The surface covered by the binder ran along one helix of a response regulator receiver domain from Leeuwenhoekiella and onto the neighbouring loops. It offered exposed aliphatic and aromatic side chains, bordered by lysines and acidic residues. The binder was a 94-residue minibinder that presented its second and third helices to this surface.

The target sequence was: MEQEVFIIDDDKVICKVHQYLIAHVLKTVTSIFVDAAEALDVIQKNSFSKGYLIYLDINMPELNGWEFIKQLERLKNPERFVIILVTSSVDVADKWKASQFECVKGYVEKPLTKAKLINLNW

The starting design was: DRERLRRLVRRFLRELREILRALERGEFKDPEEFEERVDRLVDKLTRSPVPDDEQLQAFMEVLQAMAFVLRAYKRGGSVEEVVKVGKRMLEDLE

Folding the sequences together gives this model.
């Protein structure tokens, strides 16, 4: 399965910082989106056989991270999505909520580091 | 190689310090001009080659400082507050 790596955060500088780290650690091309709805549009127009590894912020205006995940789960072949939440939230309720989504494979508190990326085993 | 990495880091820190000084002096026409200047510095750093883990770690620390300064400003921090935070972060990275 061909896999795309998306970085979704409404803060453009955070996207660039995360892209710099993720691209170098994973040795892969990544795409950044400051608008989660745009990322969703791209996914919906692509082949249903394409997989996605998505580093996703929760707290975004308009289409927040939770709403984005719910939309992905309604798409065909939702098993193709691997979500790593990267967020400032330390709230236990947010960690519990994240665990309710099968596609969410990681929950990482900002700042993102190489050690945190390597410790994500999914 | 370590000396070269140290000079690169100091150059980026100096550029950030100059941006903070310009903000303190009211030299930006509007908030977007400050944000664009920080964004351009982030781009300059992220386009640099990263040959090893030591350089990656050092550059990530600088990039995180830049992101923190910009976020403080966007959250409505006063110029004085943003400059104070930025100067403290620069001292910590030296």
């Amino acid at each position: 399965m061909e896999q795309e790596v998306f970085i979704i955060d409404d803060d453009k500088v955070i996207c660039k910082v995360h892209q710099y780290l993720i691209a170098h650690v994973l040795k892969t091309v990544t795409s950044i989106f400051v608008d989660a709805a745009e990322a969703l549009d791209v996914i919906q127009k692509n082949s249903f056989s394409k997989g996605y590894l998505i580093y996703l912020d929760i707290n975004m205006p308009e289409l927040n991270g939770w709403e984005f995940i719910k939309q992905l789960e309604r798409l065909k072949n939702p098993e193709r999505f691997v979500i790593i939440l990267v967020t400032s939230s330390v709230d236990v309720a947010d960690k519990w909520k994240a665990s309710q989504f099968e596609c969410v494979k990681g929950y990482v508190e900002k700042p993102l580091t190489k050690a945190k990326l390597i410790n994500l085993n999914w | 190689d370590r000396e070269r990495l140290r000079r690169l880091v100091r150059r980026f820190l100096r550029e950030l310090r100059e941006i903070l000084r310009a903000l303190e002096r009211g030299e930006f026409k509007d908030p977007e001009e400050f944000e664009e200047r920080v964004d351009r510095l982030v781009d300059k750093l992220t386009r640099s080659p990263v040959p090893d883990d030591e350089q990656l770690q050092a550059f990530m620390e600088v990039l995180q400082a830049m992101a923190f300064v910009l976020r403080a400003y966007k959250r409505g921090g006063s110029v004085e507050e943003v400059v104070k935070v930025g100067k403290r972060m620069l001292e910590d990275l030296e």

All structures were predicted, and every statement about binding was computed from their interfaces rather than measured. A script chose the edits, and each candidate was made from the working design, meaning the best so far, and compared with it. Edits are numbered along the binder.

The first candidate combined V50F and M60E. Binder Val50 had rested on target Tyr20 and His24, and Met60 on Val17 and Leu21. The pair appeared, in prediction, to impair binding severely. Phe50 found no stable contact, while Glu60 lay against target Leu21 and Thr113 and hydrogen-bonded to the Lys114 backbone. Placing a charge on a hydrophobic patch may have cost more than that bond repaid, although either edit could have been responsible.

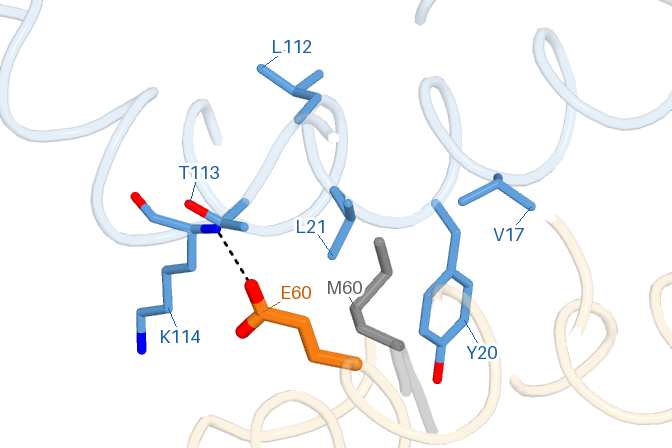
M60E is shown near target Val17, Tyr20, Leu21, Thr113 and Lys114, with the old side chain gray, the new one orange and target residues blue. These views use one predicted model apiece and draw its polar contacts as dashes; the description keeps to bonds found in a majority of the models.

F59L and K74S came next. Binder Phe59 had lain against target Tyr20, whereas Lys74 only grazed Asp11. In this variant, the binder's predicted hold was far weaker. The complex could not be placed with confidence, so there were no reliable contacts to explain the loss.

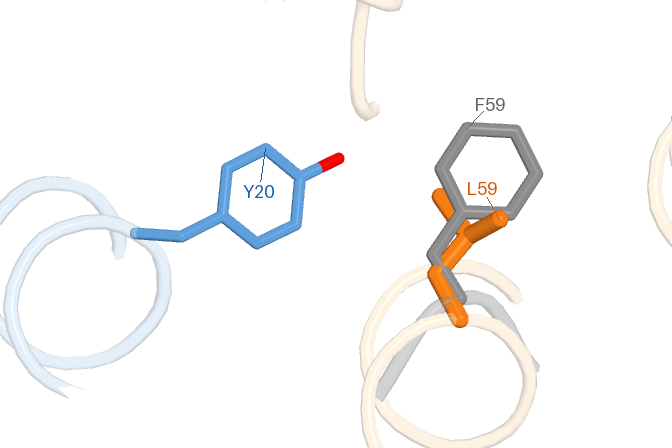
F59L is shown beside target Tyr20.

D43T and D53E altered binder aspartates that formed salt bridges with target Lys16 and Lys114, respectively. Our model estimated that they diminished binding. Glu53 kept its salt bridge, but Thr43 offered Lys16 only a hydrogen bond. The loss of charge pairing at position 43 was a plausible cause, though it was not tested alone.

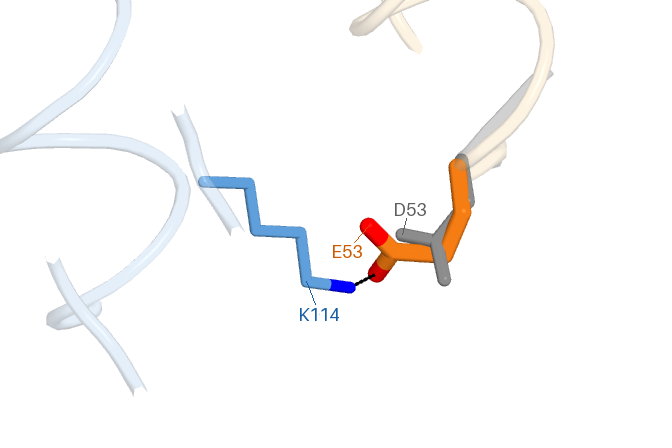
D53E is shown beside target Lys114.

The next candidate carried T46I and L70H. Binder Thr46 had touched target Tyr20, and Leu70 had touched Val13. Its affinity was estimated to be higher than that of the working design, and both edits were carried forward. Ile46 lay against Lys16 as well as Tyr20, probably because its larger hydrocarbon surface suited the lysine's stem and the aromatic ring. His70 stayed on Val13 and added a hydrogen bond to Asp11, which leucine could not make. Binder Lys74 also reached the backbone of target Asp10. The gain could not be divided between the edits.

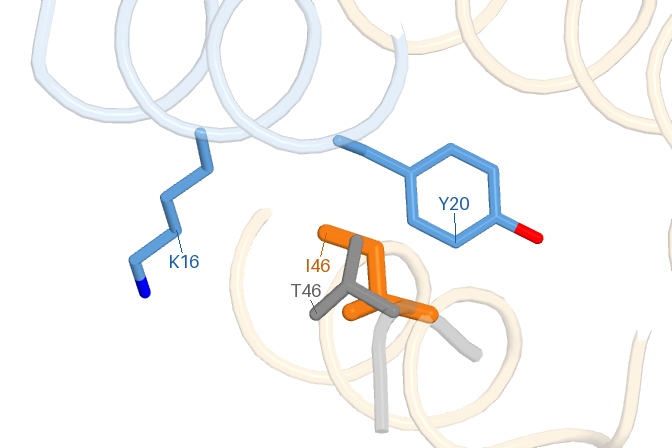
T46I is shown with target Lys16 and Tyr20.

A67I and K74Y replaced binder Ala67, which skimmed target Val13, Ile14 and Val17, and Lys74, with its hydrogen bond to the Asp10 backbone. With these edits, the binder was predicted to hold the target much less firmly. Ile67 merely brushed Ile14, Tyr74 had no lasting partner, and binder Asp53 lost its salt bridge to target Lys114. The added bulk seemed to have displaced polar contacts without supplying useful packing.

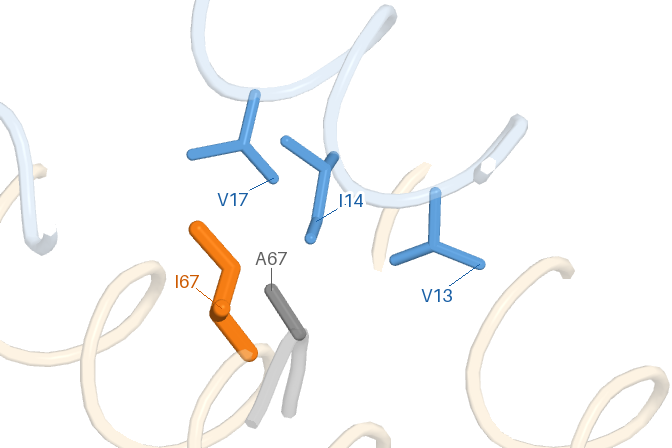
A67I is shown with target Val13, Ile14 and Val17.

D43W and M60Y introduced aromatic rings where binder Asp43 had paired with target Lys16 and Met60 now rested on Tyr20 and Leu21. In the prediction, they appeared to impair binding greatly. Trp43 leaned on Lys16 but could not balance its charge. Tyr60 touched Val17, Leu21 and Leu112 and hydrogen-bonded to the Leu112 backbone. These contacts looked favorable, so the missing salt bridge or a poor fit of the rigid rings may have outweighed them.

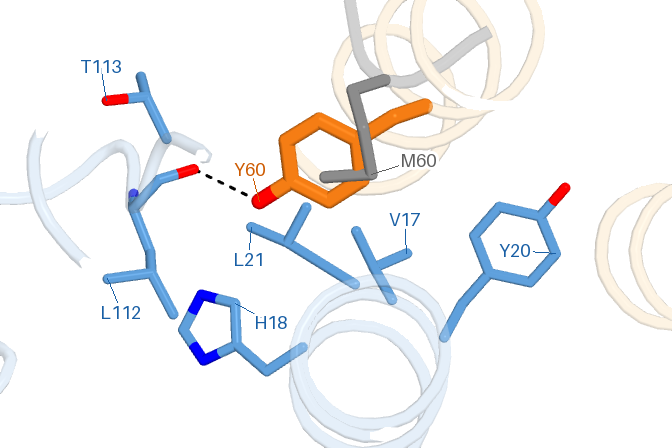
M60Y is shown among target Val17, Tyr20, Leu21 and Leu112.

V42M was then paired with F59L. Binder Val42 was by now only loosely in touch with target Val13, Lys16 and Val17, as was Phe59 with Tyr20. In this variant, the computed hold on the target was far weaker. Both replacements remained just as peripheral, leaving the loss unexplained by contacts. Leu59 had now featured in two poor candidates, but never alone.

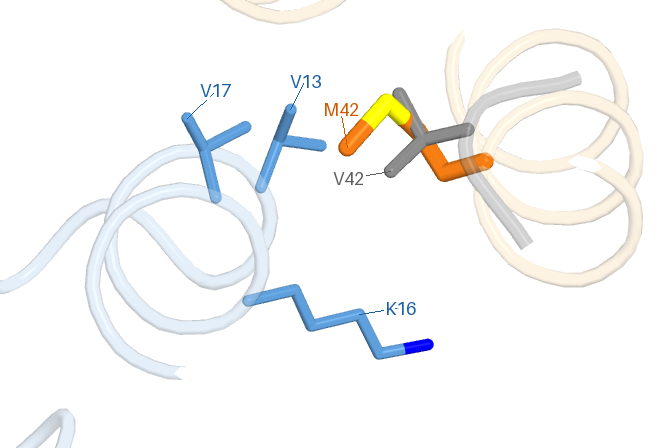
V42M is shown with target Val13, Lys16 and Val17.

Q64K and A67V changed neighbouring turns of the third helix. Binder Gln64 had lain on target Pro111 and hydrogen-bonded to the Leu112 backbone, while Ala67 lightly touched Val13, Ile14 and Val17. Our model estimated that the pair diminished binding. The binder shifted, and Val67 settled against Val17 and Pro111, but Lys64 held no consistent contact. The polar links from binder Asp53 and Lys74 also disappeared. A positive charge was probably ill suited to a loop flanked by target Lys110 and Lys114.

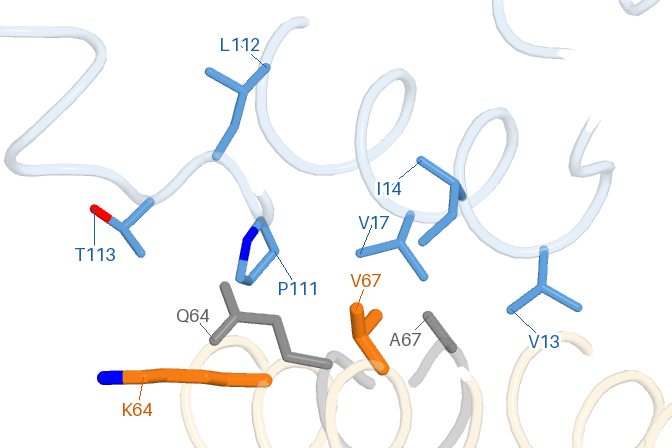
A67V and Q64K are shown with target Val13, Ile14, Val17, Pro111, Leu112 and Thr113.

D43A and L63A shortened binder Asp43, the partner of target Lys16, and Leu63, which spanned Val17 and Tyr20. The variant's affinity was estimated to be far lower than that of the working design. Ala43 no longer engaged the target, and Ala63 reached only Val17. Removing both a charge pair and central hydrophobic packing offered a likely explanation.

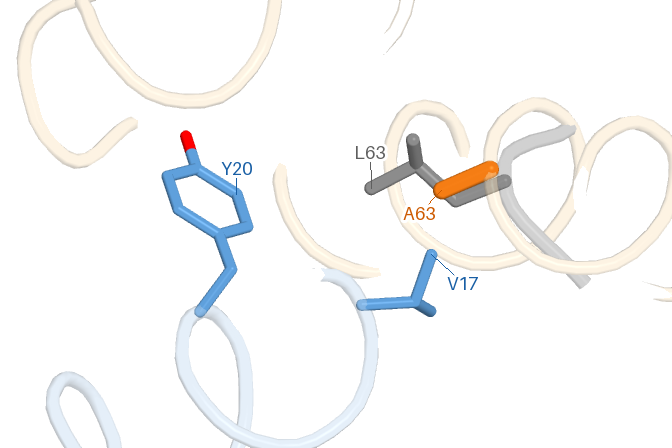
L63A is shown with target Val17 and Tyr20.

D53M and L56R followed. Binder Asp53 had formed a salt bridge with target Lys114, and Leu56 had covered Tyr20 and His24. With these edits, the modelled binder held the target much less firmly. Met53 lay against Lys114 without pairing its charge, and Arg56 scarcely reached either ring. Leucine's compact, nonpolar side chain probably suited these rings better, though the lost salt bridge may also have mattered.

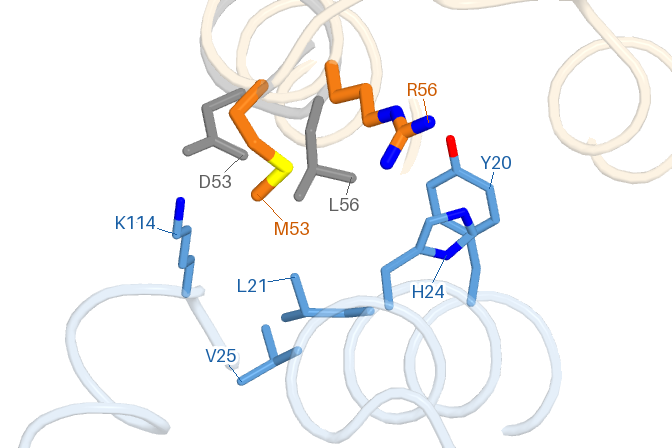
L56R and D53M are shown with target Tyr20, Leu21, His24, Val25 and Lys114.

Another candidate joined I46Y with R75F. Binder Ile46 had rested on target Lys16 and Tyr20, while Arg75 formed a salt bridge with target Asp10 and a hydrogen bond to the backbone of target Asn59. The edits appeared to impair predicted binding severely. No trustworthy arrangement of the complex emerged, so crowding at position 46 and the loss of the arginine's polar contacts remained conjectures.

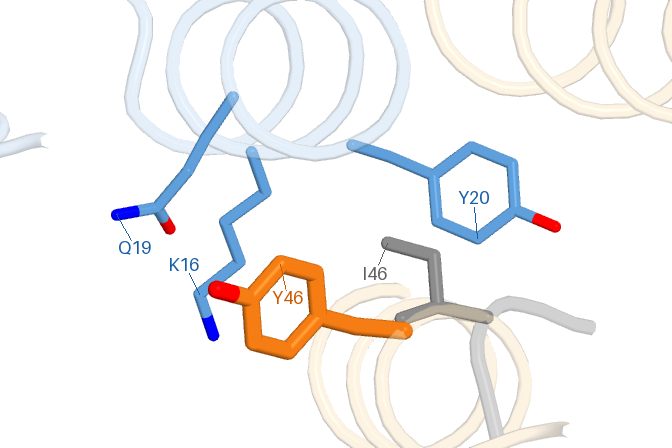
I46Y is shown with target Lys16, Gln19 and Tyr20.

F59N and R71V were tried together. Binder Phe59 had only brushed target Tyr20. Arg71 had touched Ile14 and paired with Asp57, but also stood close to the like charge of Lys110. In this variant, the predicted hold was stronger, and both edits entered the working design. Asn59 lay against Tyr20 and hydrogen-bonded to it, which neither phenylalanine nor leucine could do. Val71 sat against Asp11 and Ile14, and binder Met60 regained contact with target Val17. The new hydrogen bond, relief of repulsion from Lys110, or both may have outweighed the lost salt bridge.

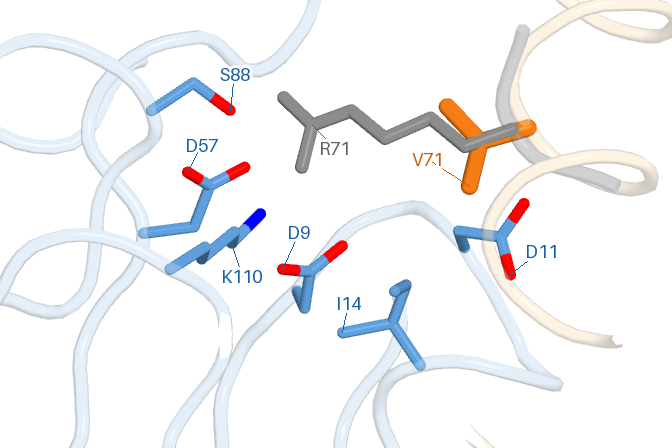
R71V is shown with target Asp11, Ile14, Asp57 and Lys110.

E33A altered a residue in the binder's second helix that had no persistent contact with the target. Our model estimated that it left binding essentially unchanged. Ala33 was likewise out of contact, consistent with a position outside the interface, and the edit was not retained.

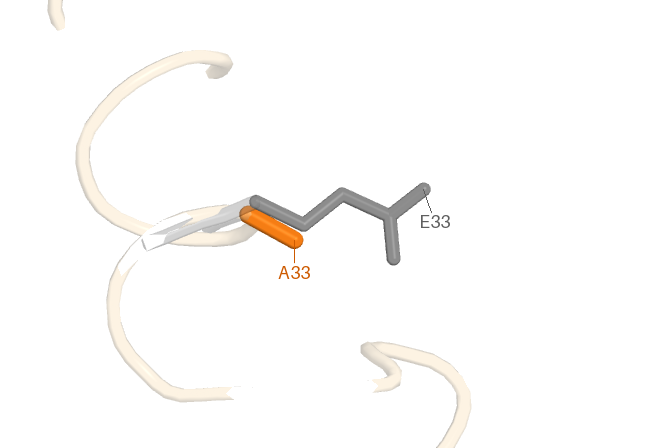
E33A is shown with no target residue near enough to be drawn.

I46W, also made alone, replaced the binder isoleucine lying on target Lys16 and Tyr20. The variant's affinity was estimated to be far lower than that of the working design. Trp46 touched Gln19 and Tyr20 but left Lys16, and binder Asp39, Met60 and Val71 each lost a contact. Together with the tyrosine candidate, this suggested that a large ring at position 46 disturbed the seating of both helices.

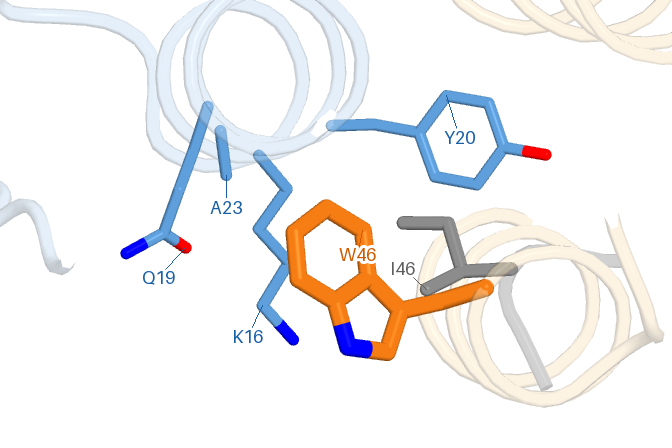
I46W is shown with target Lys16, Gln19, Tyr20 and Ala23.

Q64E placed a negative charge where binder Gln64 met target Pro111 and the Leu112 backbone. With this edit, the binder was predicted to hold the target more firmly, and Glu64 was carried forward. The binder moved so that Glu64 lay against Leu21 and Thr113 and hydrogen-bonded to the Lys114 backbone. Binder Gln57 bonded to target Lys114 as the Asp53 salt bridge broke, and binder Val42 and Ala67 closed onto target Val17 as Met60 left it. The benefit may have come from this reseating as much as from the charge itself.

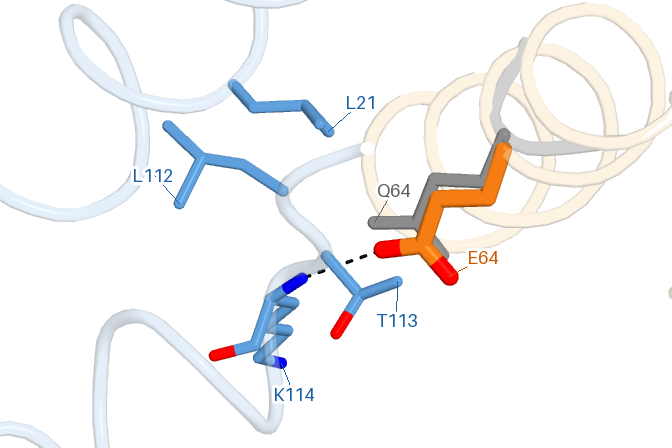
Q64E is shown with target Leu21, Leu112, Thr113 and Lys114, the old binder being laid onto the new pose.

Q57N shortened the binder amide that now hydrogen-bonded to target Lys114. It appeared to have no appreciable effect on predicted binding. Asn57 preserved the bond, suggesting that either amide could reach, and the working design kept Gln57.

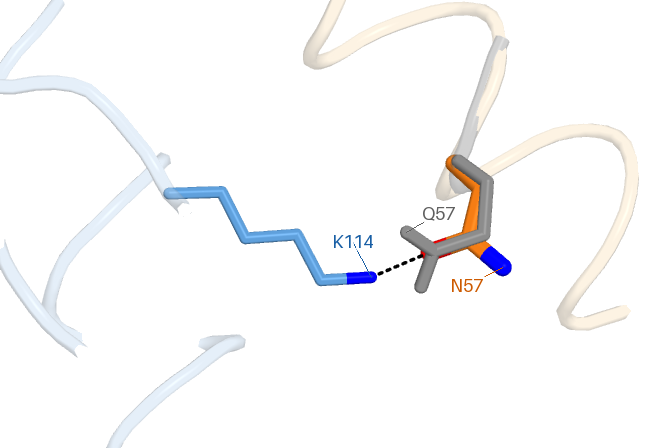
Q57N is shown beside target Lys114.

L45I was combined with E64T. Binder Leu45 had grazed target Tyr20, while Glu64 touched Leu21, Thr113 and the Lys114 backbone. In this variant, the computed hold was about the same, and neither edit was kept. Ile45 made no regular contact, and Thr64 retained only the packing on Thr113. Neither the negative charge nor the backbone hydrogen bond therefore seemed indispensable at position 64.

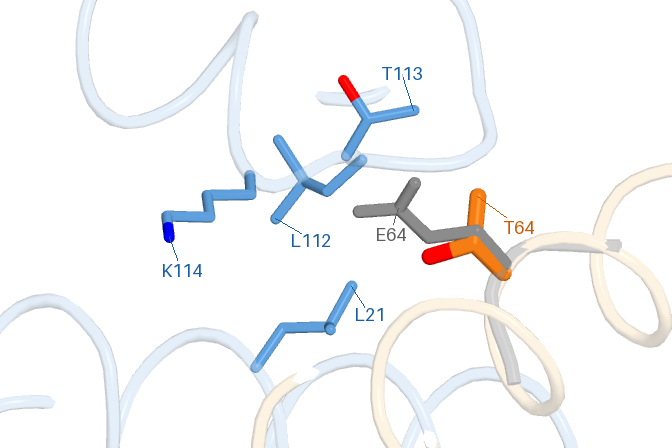
E64T is shown with target Leu21, Leu112, Thr113 and Lys114.

E64M and F68W changed binder Glu64, with those same contacts, and Phe68, which lay across target Pro111 and Thr113. Our model estimated that they sharply diminished binding. The binder shifted, Met64 moved onto Val17 and Pro111, and Trp68 found no settled partner. Binder Val42 and Ala67 left target Val17, and Gln57 released Lys114, although Asp53 paired with it again. Neither edited position still touched Thr113, which may have undone the earlier seating.

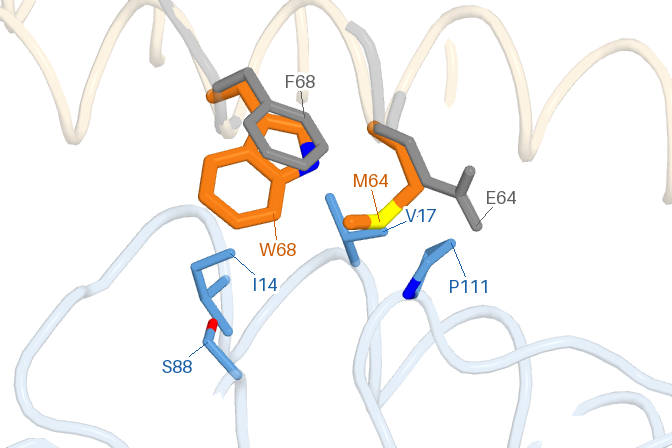
E64M and F68W are shown with target Ile14, Val17, Ser88 and Pro111, the old binder being laid onto the new pose.

The best design overall carried T46I, F59N, Q64E, L70H and R71V. Its modelled interface was confident, and it was predicted to bind far better than the starting design.

Its sequence was: DRERLRRLVRRFLRELREILRALERGEFKDPEEFEERVDRLVDKLIRSPVPDDEQLQANMEVLEAMAFVHVAYKRGGSVEEVVKVGKRMLEDLE

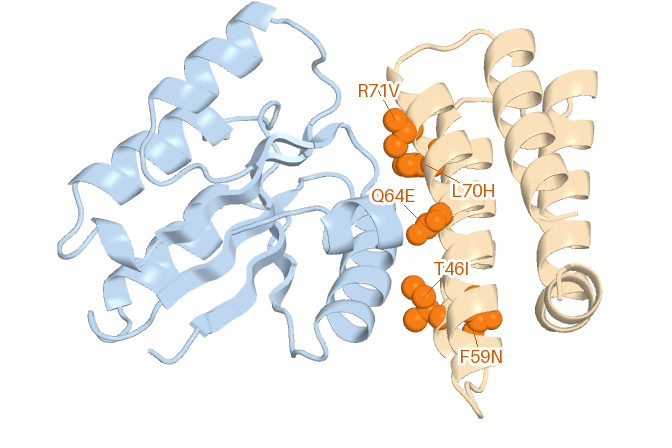
The final complex is shown with the target pale blue, the binder pale orange and the side chains that differ from the start as orange spheres.

Taken together, the predictions favored moderately sized nonpolar side chains over the target helix. Binder Val42, Ile46, Leu56, Met60, Leu63 and Ala67 covered the strip formed by target Val17, Tyr20, Leu21 and His24, while Phe68 and Val71 rested on the loop from Lys110 to Thr113. Around this core, they favored matched polar partners: binder Asp39 and Asp43 for target Lys16, Asn59 for Tyr20, His70 for Asp11, Arg75 for Glu109, and an amide at position 57 for Lys114. Position 64 did best with glutamate or threonine lying against target Thr113.

The clearest thing to avoid was a large aromatic ring at binder position 46. Evidence from paired edits also argued, less firmly, against removing the charge at 43, shrinking Leu63, enlarging Ala67 or Phe68, and replacing Leu56 or Met60 with charged residues. Positive side chains at 64 and 71, near the target's lysine-flanked loop, likewise appeared best avoided.